A protein surface that mixes aromatic and aliphatic side chains with charged ones poses a double problem: a binder has to cover the greasy groups while leaving the charges with either water or a suitable partner. The site here, on a type III secretion-associated chaperone from Escherichia coli, is such a surface, and the binder is a 92-residue miniprotein. All structures and binding changes are computed, reflecting how a structure prediction model rates each variant's interface rather than any measurement.

The target sequence: MHMHSTTMKKGNITDAEIYYKFLCIYAFENHEYLKDFASVCQPKKKYQQAYDLYKLSYNYFPYDDYSVIYRMGQCQIGAKNIDNAMQCFYHIINNCEDDSVKSKAQAYIELLNDNSEDNG

The starting binder: GLPALMKAVAALNATAKALMPVKKEVKRRGEGSTDGEAVALRKFFRRAKLGFDITFVILKQDIKEIIDASGSKDAKKLLKYLNRIKARLDNA

Co-folded model of the target and the binder:
Amino acid sequence: MHMHSTTMKKGNITDAEIYYKFLCIYAFENHEYLKDFASVCQPKKKYQQAYDLYKLSYNYFPYDDYSVIYRMGQCQIGAKNIDNAMQCFYHIINNCEDDSVKSKAQAYIELLNDNSEDNG
Amino acid sequence: GLPALMKAVAALNATAKALMPVKKEVKRRGEGSTDGEAVALRKFFRRAKLGFDITFVILKQDIKEIIDASGSKDAKKLLKYLNRIKARLDNA
Repeated sequence: MHMHSTTMKKGNITDAEIYYKFLCIYAFENHEYLKDFASVCQPKKKYQQAYDLYKLSYNYFPYDDYSVIYRMGQCQIGAKNIDNAMQCFYHIINNCEDDSVKSKAQAYIELLNDNSEDNG
Repeated sequence: GLPALMKAVAALNATAKALMPVKKEVKRRGEGSTDGEAVALRKFFRRAKLGFDITFVILKQDIKEIIDASGSKDAKKLLKYLNRIKARLDNA
């Protein structure tokens, strides 16, 4: 064995993903593990899975964690669900008190509106 | 592989069948009820539903990866079944 978790499966591609998958199953009440799992799925372009995990985190642990909602919007862009992405960013604009987070959400709203107007 | 995913989906179906009457009883008692037994039942369902939802998300992606790699007709059928299981529990 000369890679991370090579012994159980073909290809040594996602040690972190496998690790968080098991953590979420066995310690699912810790919502940080849900967010960590989603954050590993997102750069692997598993956008719908990442979105679903972030949404579970938000729904079951309803802290005002607008970073989760922001990530959900990014995942919806990646999954090409533009209307849903817009809903995420507008939720931030309407409810978040952190101007830095709101500015990032506004930038996405403007970007998505420009692309929508250009395409029809 | 696919045989292991079939067993996991069957287990998830059994969980959904067990949770549907629990969900209906939570609704019958009133989701805003402050009665101690109603609160306990509602908390139990919420916890079990979270575990169900996490497992669903994991299985859905694992099955999709088999479909993407091979076009397996059995995996496509399994995905449709998995989605039906979740819809039945969510709509109960």

The binder meets the target through its second helix. Each design is made from, and compared with, the best one so far, called the baseline.

The first mutation is L50->V. Binder L50 rests against three aromatic residues of the target, F28, Y60 and F61. The predicted effect is strongly unfavorable for binding. The variant cannot be placed reliably on the target, so its contacts are unknown, but valine may be too short to reach all three rings.

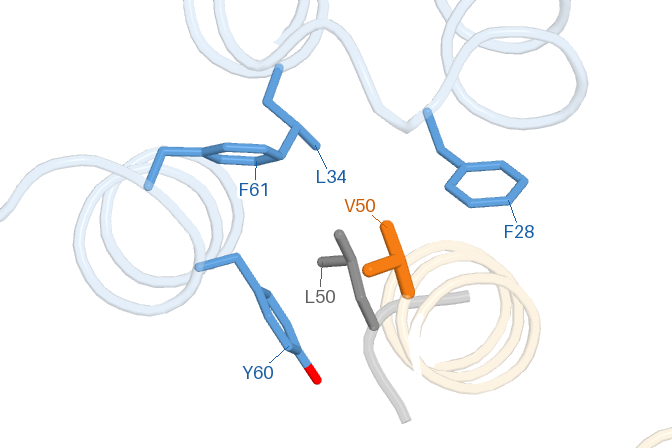
L50->V near target F28, L34, Y60 and F61, with the old side chain gray, the new one orange and target residues blue. Each close-up shows one of several predicted models, with close polar atoms joined by dashes; the text follows the consensus of the predictions, so the two can differ.

Next, I58->Y replaces an isoleucine that touches target K21, I25 and F37. With this mutation, the binder is expected to bind far less readily. No dependable complex emerges; a plausible explanation is that the phenol ring is too bulky for this space.

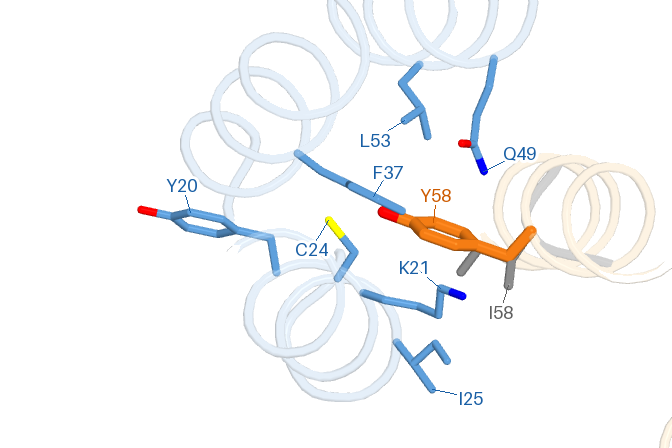
I58->Y overlaid on the baseline complex, near target K21, C24, I25 and F37.

L50->Y puts a ring in place of the leucine lying against target F28, Y60 and F61. Under this mutation, predicted affinity moves downward. The tyrosine keeps all three partners, adds L34 and hydrogen bonds to the backbone of F28. These contacts do not explain the loss, and they warn that touching more need not mean fitting better.

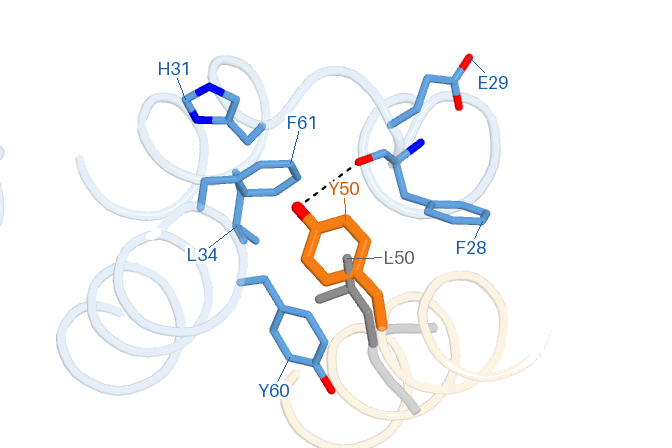
L50->Y among target F28, L34, Y60 and F61.

L50->V/D62->Q changes both that leucine and binder D62, which forms a salt bridge with target K21. Swapping in the pair is predicted to leave a much weaker binder, with no trustworthy bound structure. Since L50->V alone does the same, the part played by D62->Q cannot be read.

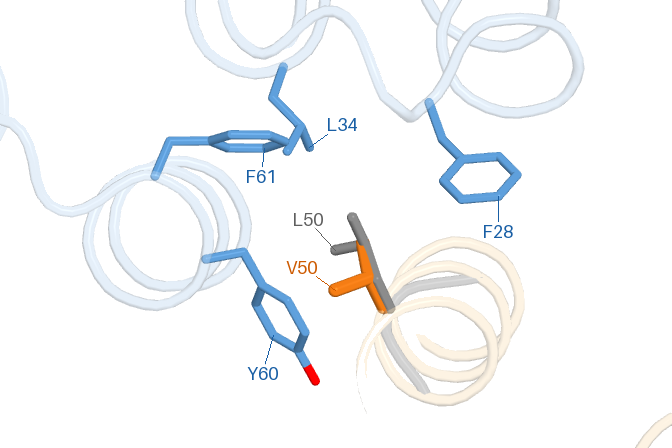
L50->V overlaid on the baseline complex, beside target F28, L34, Y60 and F61.

In R46->W/K60->R, the outgoing arginine lies against target Y60 and hydrogen bonds to its backbone, while the outgoing lysine only grazes target D52. The variant shows improved binding in the prediction and becomes the baseline. W46 stays against Y60 without the hydrogen bond, and binder R60 forms a salt bridge with D52. Either mutation could be responsible.

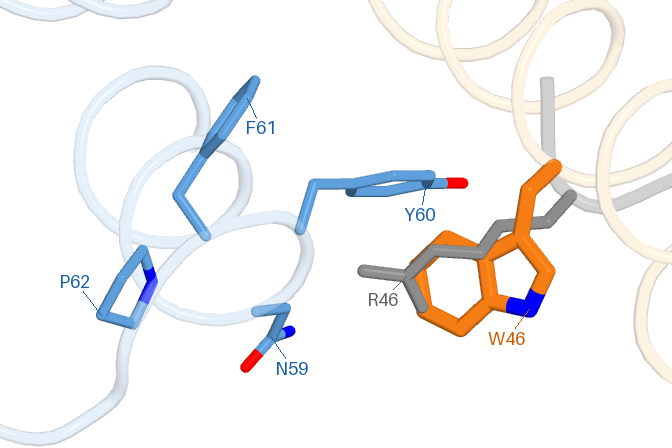
R46->W beside target N59, Y60, F61 and P62.

G32->E alters a binder loop residue with no lasting hold on the target. After it, the modelled binder likely binds as before. The glutamate finds no steady partner either, and the mutation is not kept.

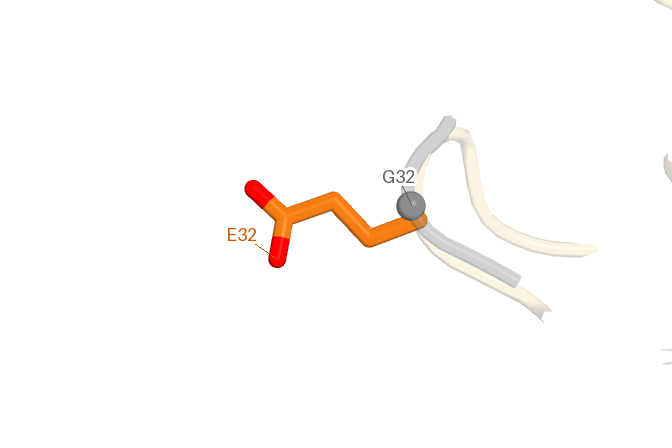
G32->E, with the earlier binder overlaid on the new complex and no target residue nearby.

V57->E introduces a charge where valine nestles against target Q49, D52 and L53. The computed effect is unfavorable for binding. E57 sits close to the negative D52, so repulsion is a likely cause. Nearby contacts also rearrange, with binder D53 leaving target L56 and binder Q61 leaving target K46.

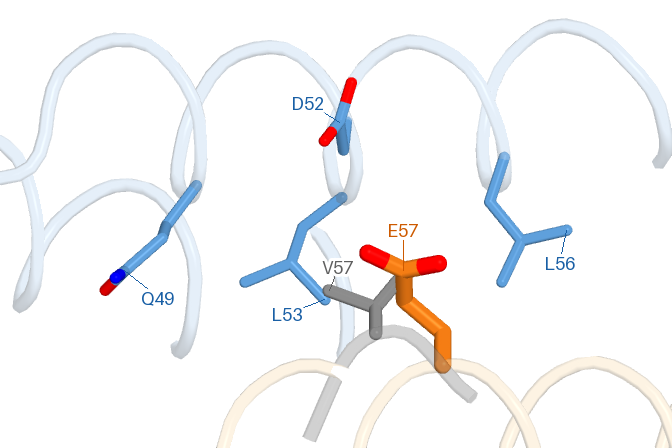
V57->E facing target Q49, D52, L53 and L56.

A11->E lies in the binder's first helix, where the alanine makes no consistent target contact. Carrying it, the binder is predicted to bind more readily, and this design becomes the baseline. E11 has no consistent partner on the target either, so the contacts leave the gain unexplained.

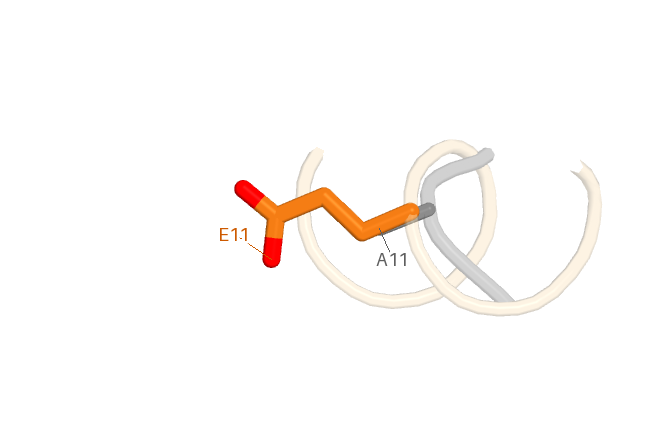
A11->E, with no target residue close enough to draw.

I54->E replaces a side chain that, in this baseline, leans on target F28 and L34. Under this mutation, computed affinity drops sharply, and no reliable binding arrangement is found. Pushing a carboxylate into a nonpolar patch probably strips away its water with nothing to compensate.

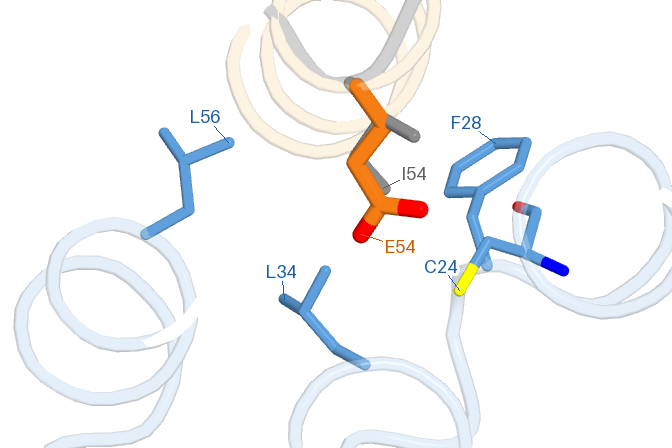
I54->E overlaid on the baseline complex, near target C24, F28, L34 and L56.

W46->R restores the original arginine where tryptophan now touches target Y60 and F61. The swap is expected to leave an about equally good binder, so W46 stays. Arginine again lies against Y60 and bonds to its backbone. This suggests that K60->R supplies the gain of the earlier pair, although the comparison now includes A11->E.

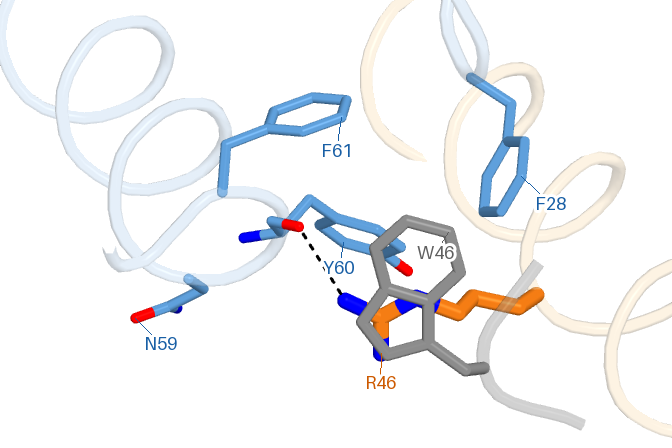
W46->R near target F28, N59, Y60 and F61.

L50->I tries an isomer of the leucine that meets target F28, Y60 and F61. This variant shows reduced binding in the model. Isoleucine keeps F28 and Y60 but misses F61. Taken with valine and tyrosine, it suggests that this aromatic cluster suits leucine's particular size and its branching farther from the backbone.

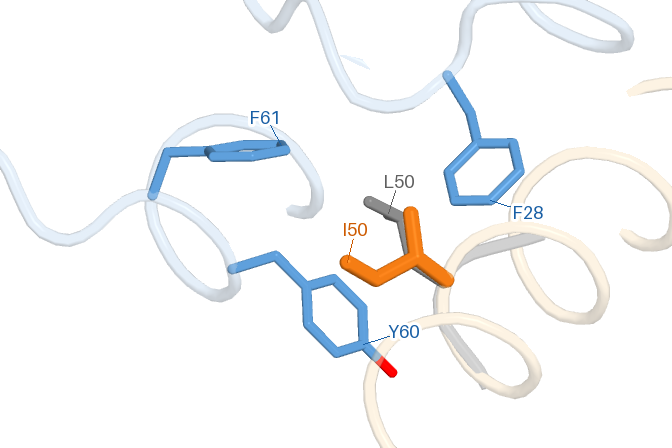
L50->I against target F28, Y60 and F61.

Q61->H changes a glutamine that runs alongside target K46 and Q49. After it, the modelled binder likely binds more loosely. Histidine touches Q48 and Q49 and hydrogen bonds to D52, but gives up K46, while binder V57 loses Q49. The new bond apparently does not repay those losses.

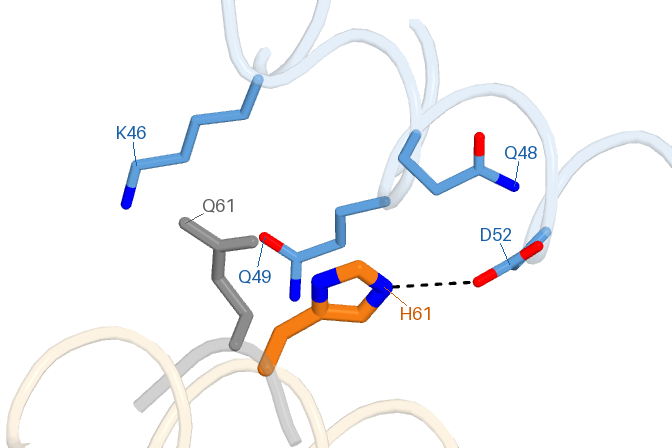
Q61->H among target K46, Q48, Q49 and D52.

Q61->M offers a flexible, nonpolar replacement for the same glutamine beside target K46 and Q49. The predicted effect is unfavorable. Methionine contacts F37 and Q49 but not K46, and binder V57 parts from Q49 and D52. Both replacements thus hint that glutamine serves by reaching K46 without unseating V57.

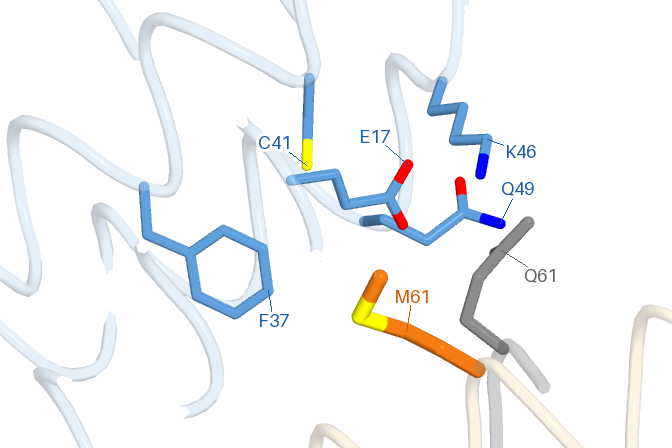
Q61->M near target F37, C41, K46 and Q49.

D62->N removes the charge from the aspartate paired with target K21, while nearly preserving its shape. The binder is now predicted to bind less readily. N62 has no stable partner, the binder shifts on the target, and the salt bridge from binder R47 to target E29 also disappears. The charge at position 62 may therefore help hold the whole helix in place.

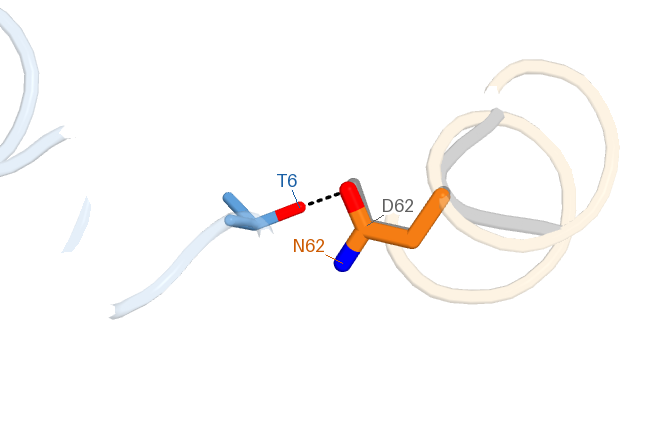
D62->N near target T6, with the earlier binder overlaid on the new complex.

I54->V trims one carbon from the isoleucine resting on target F28 and L34. Under this mutation, predicted affinity rises sharply, and the design becomes the baseline. V54 touches C24 as well as F28 and L34; binder K49 now meets target Y60, and the backbone of binder V57 hydrogen bonds to target Q49. A smaller, still nonpolar side chain plausibly lets the helix settle better along its length.

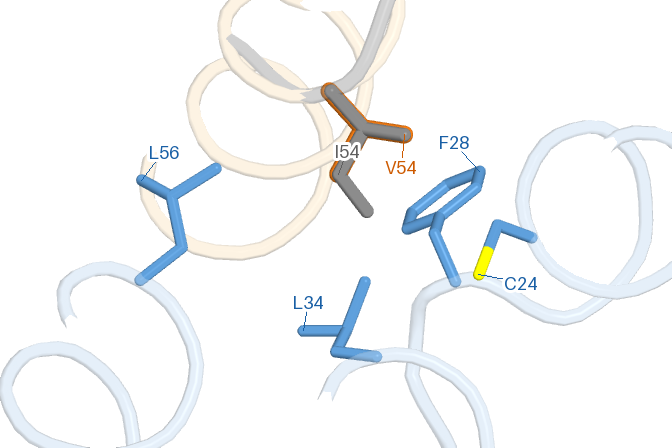
I54->V among target C24, F28, L34 and L56.

R47->L replaces an arginine that lies against target F28 and E29 and forms a salt bridge with the latter. Swapping in leucine is expected to leave a weaker binder. L47 retains only F28, and target Y60 loses both its hydrogen bond from W46 and its contact with K49. Nonpolar contact alone seems a poor substitute for the charge pair.

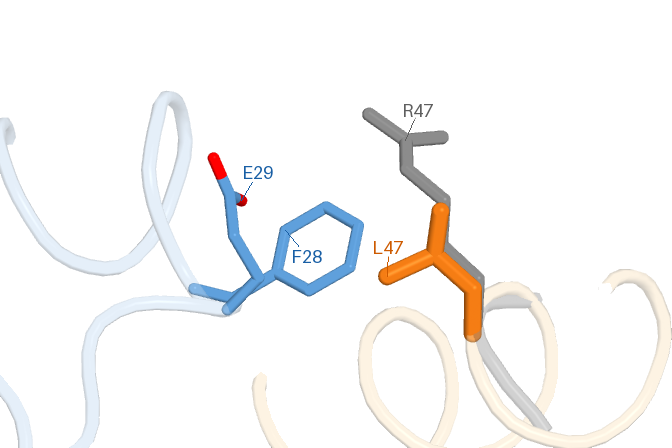
R47->L beside target F28 and E29.

I58->L moves the branch point of the side chain touching target K21, I25 and F37. The variant shows reduced predicted binding. Leucine keeps the same partners, though binder V54 loses target L34. The contacts explain little here, but together with the tyrosine result this points to a need for isoleucine's shape.

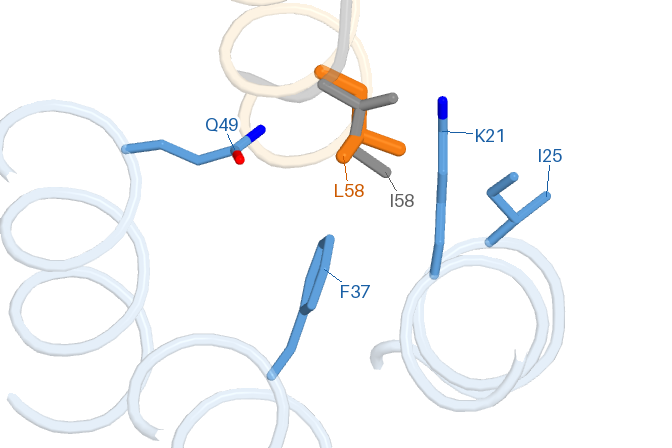
I58->L near target K21, I25, F37 and Q49.

V54->T exchanges a methyl for a hydroxyl on the valine seated against target C24, F28 and L34. After it, the modelled binder likely binds far more loosely. Threonine retains only C24, and the K49 contact and V57 hydrogen bond that came with valine vanish, as does the W46 hydrogen bond. Because the two side chains are similar in size, polarity is the probable cause, consistent with glutamate at this position.

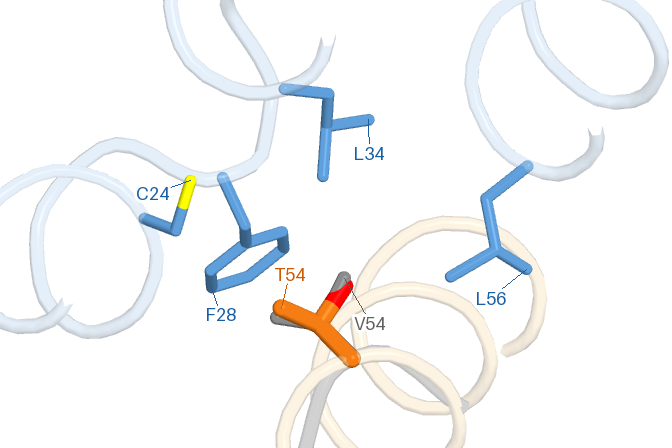
V54->T among target C24, F28, L34 and L56.

W46->I replaces a tryptophan that now covers target Y60 and F61 and hydrogen bonds to the Y60 backbone. The computed effect is unfavorable for binding. Isoleucine touches only Y60, and binder K49 loses that residue. Tryptophan and arginine both offer reach and a hydrogen bond donor, which may be what isoleucine lacks.

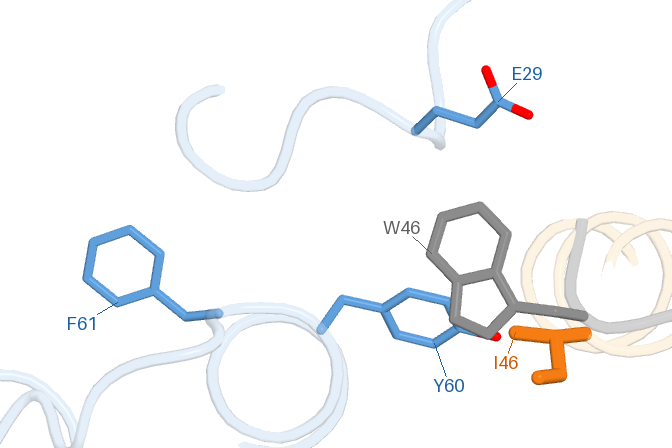
W46->I near target E29, Y60 and F61.

The best design overall carries A11->E/R46->W/I54->V/K60->R. It is predicted to bind far better than the starting binder, and its interface is modelled with confidence.

Its sequence: GLPALMKAVAELNATAKALMPVKKEVKRRGEGSTDGEAVALRKFFWRAKLGFDVTFVILRQDIKEIIDASGSKDAKKLLKYLNRIKARLDNA

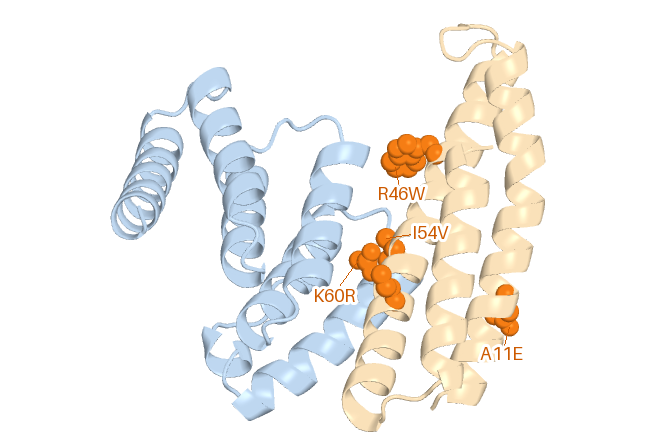
The final complex, with the target pale blue, the binder pale orange and side chains that differ from the start as orange spheres.

For this target, the predictions favor a helix with a closely fitted nonpolar center: leucine at binder position 50 against target F28, Y60 and F61, valine at 54 against C24, F28 and L34, valine at 57 against Q49, D52 and L53, and isoleucine at 58 against K21, I25 and F37.

Around that center they favor complementary charges, with binder R47 facing target E29, D62 facing K21 and probably R60 facing D52. Position 46 accepts tryptophan or arginine, both able to bond to the backbone of target Y60, and position 61 prefers glutamine. Binder D53 also bonds to target Y60, and binder E65 pairs with target K46, though neither is tested by mutation. Glutamate at binder position 11 is favored for reasons the contacts do not reveal.

The predictions disfavor polar side chains at 54, a negative charge at 57, and removal of the charges at 47 or 62. At 50 and 58 they disfavor tyrosine and even an exchange between leucine and isoleucine, so shape appears to matter there along with hydrophobicity.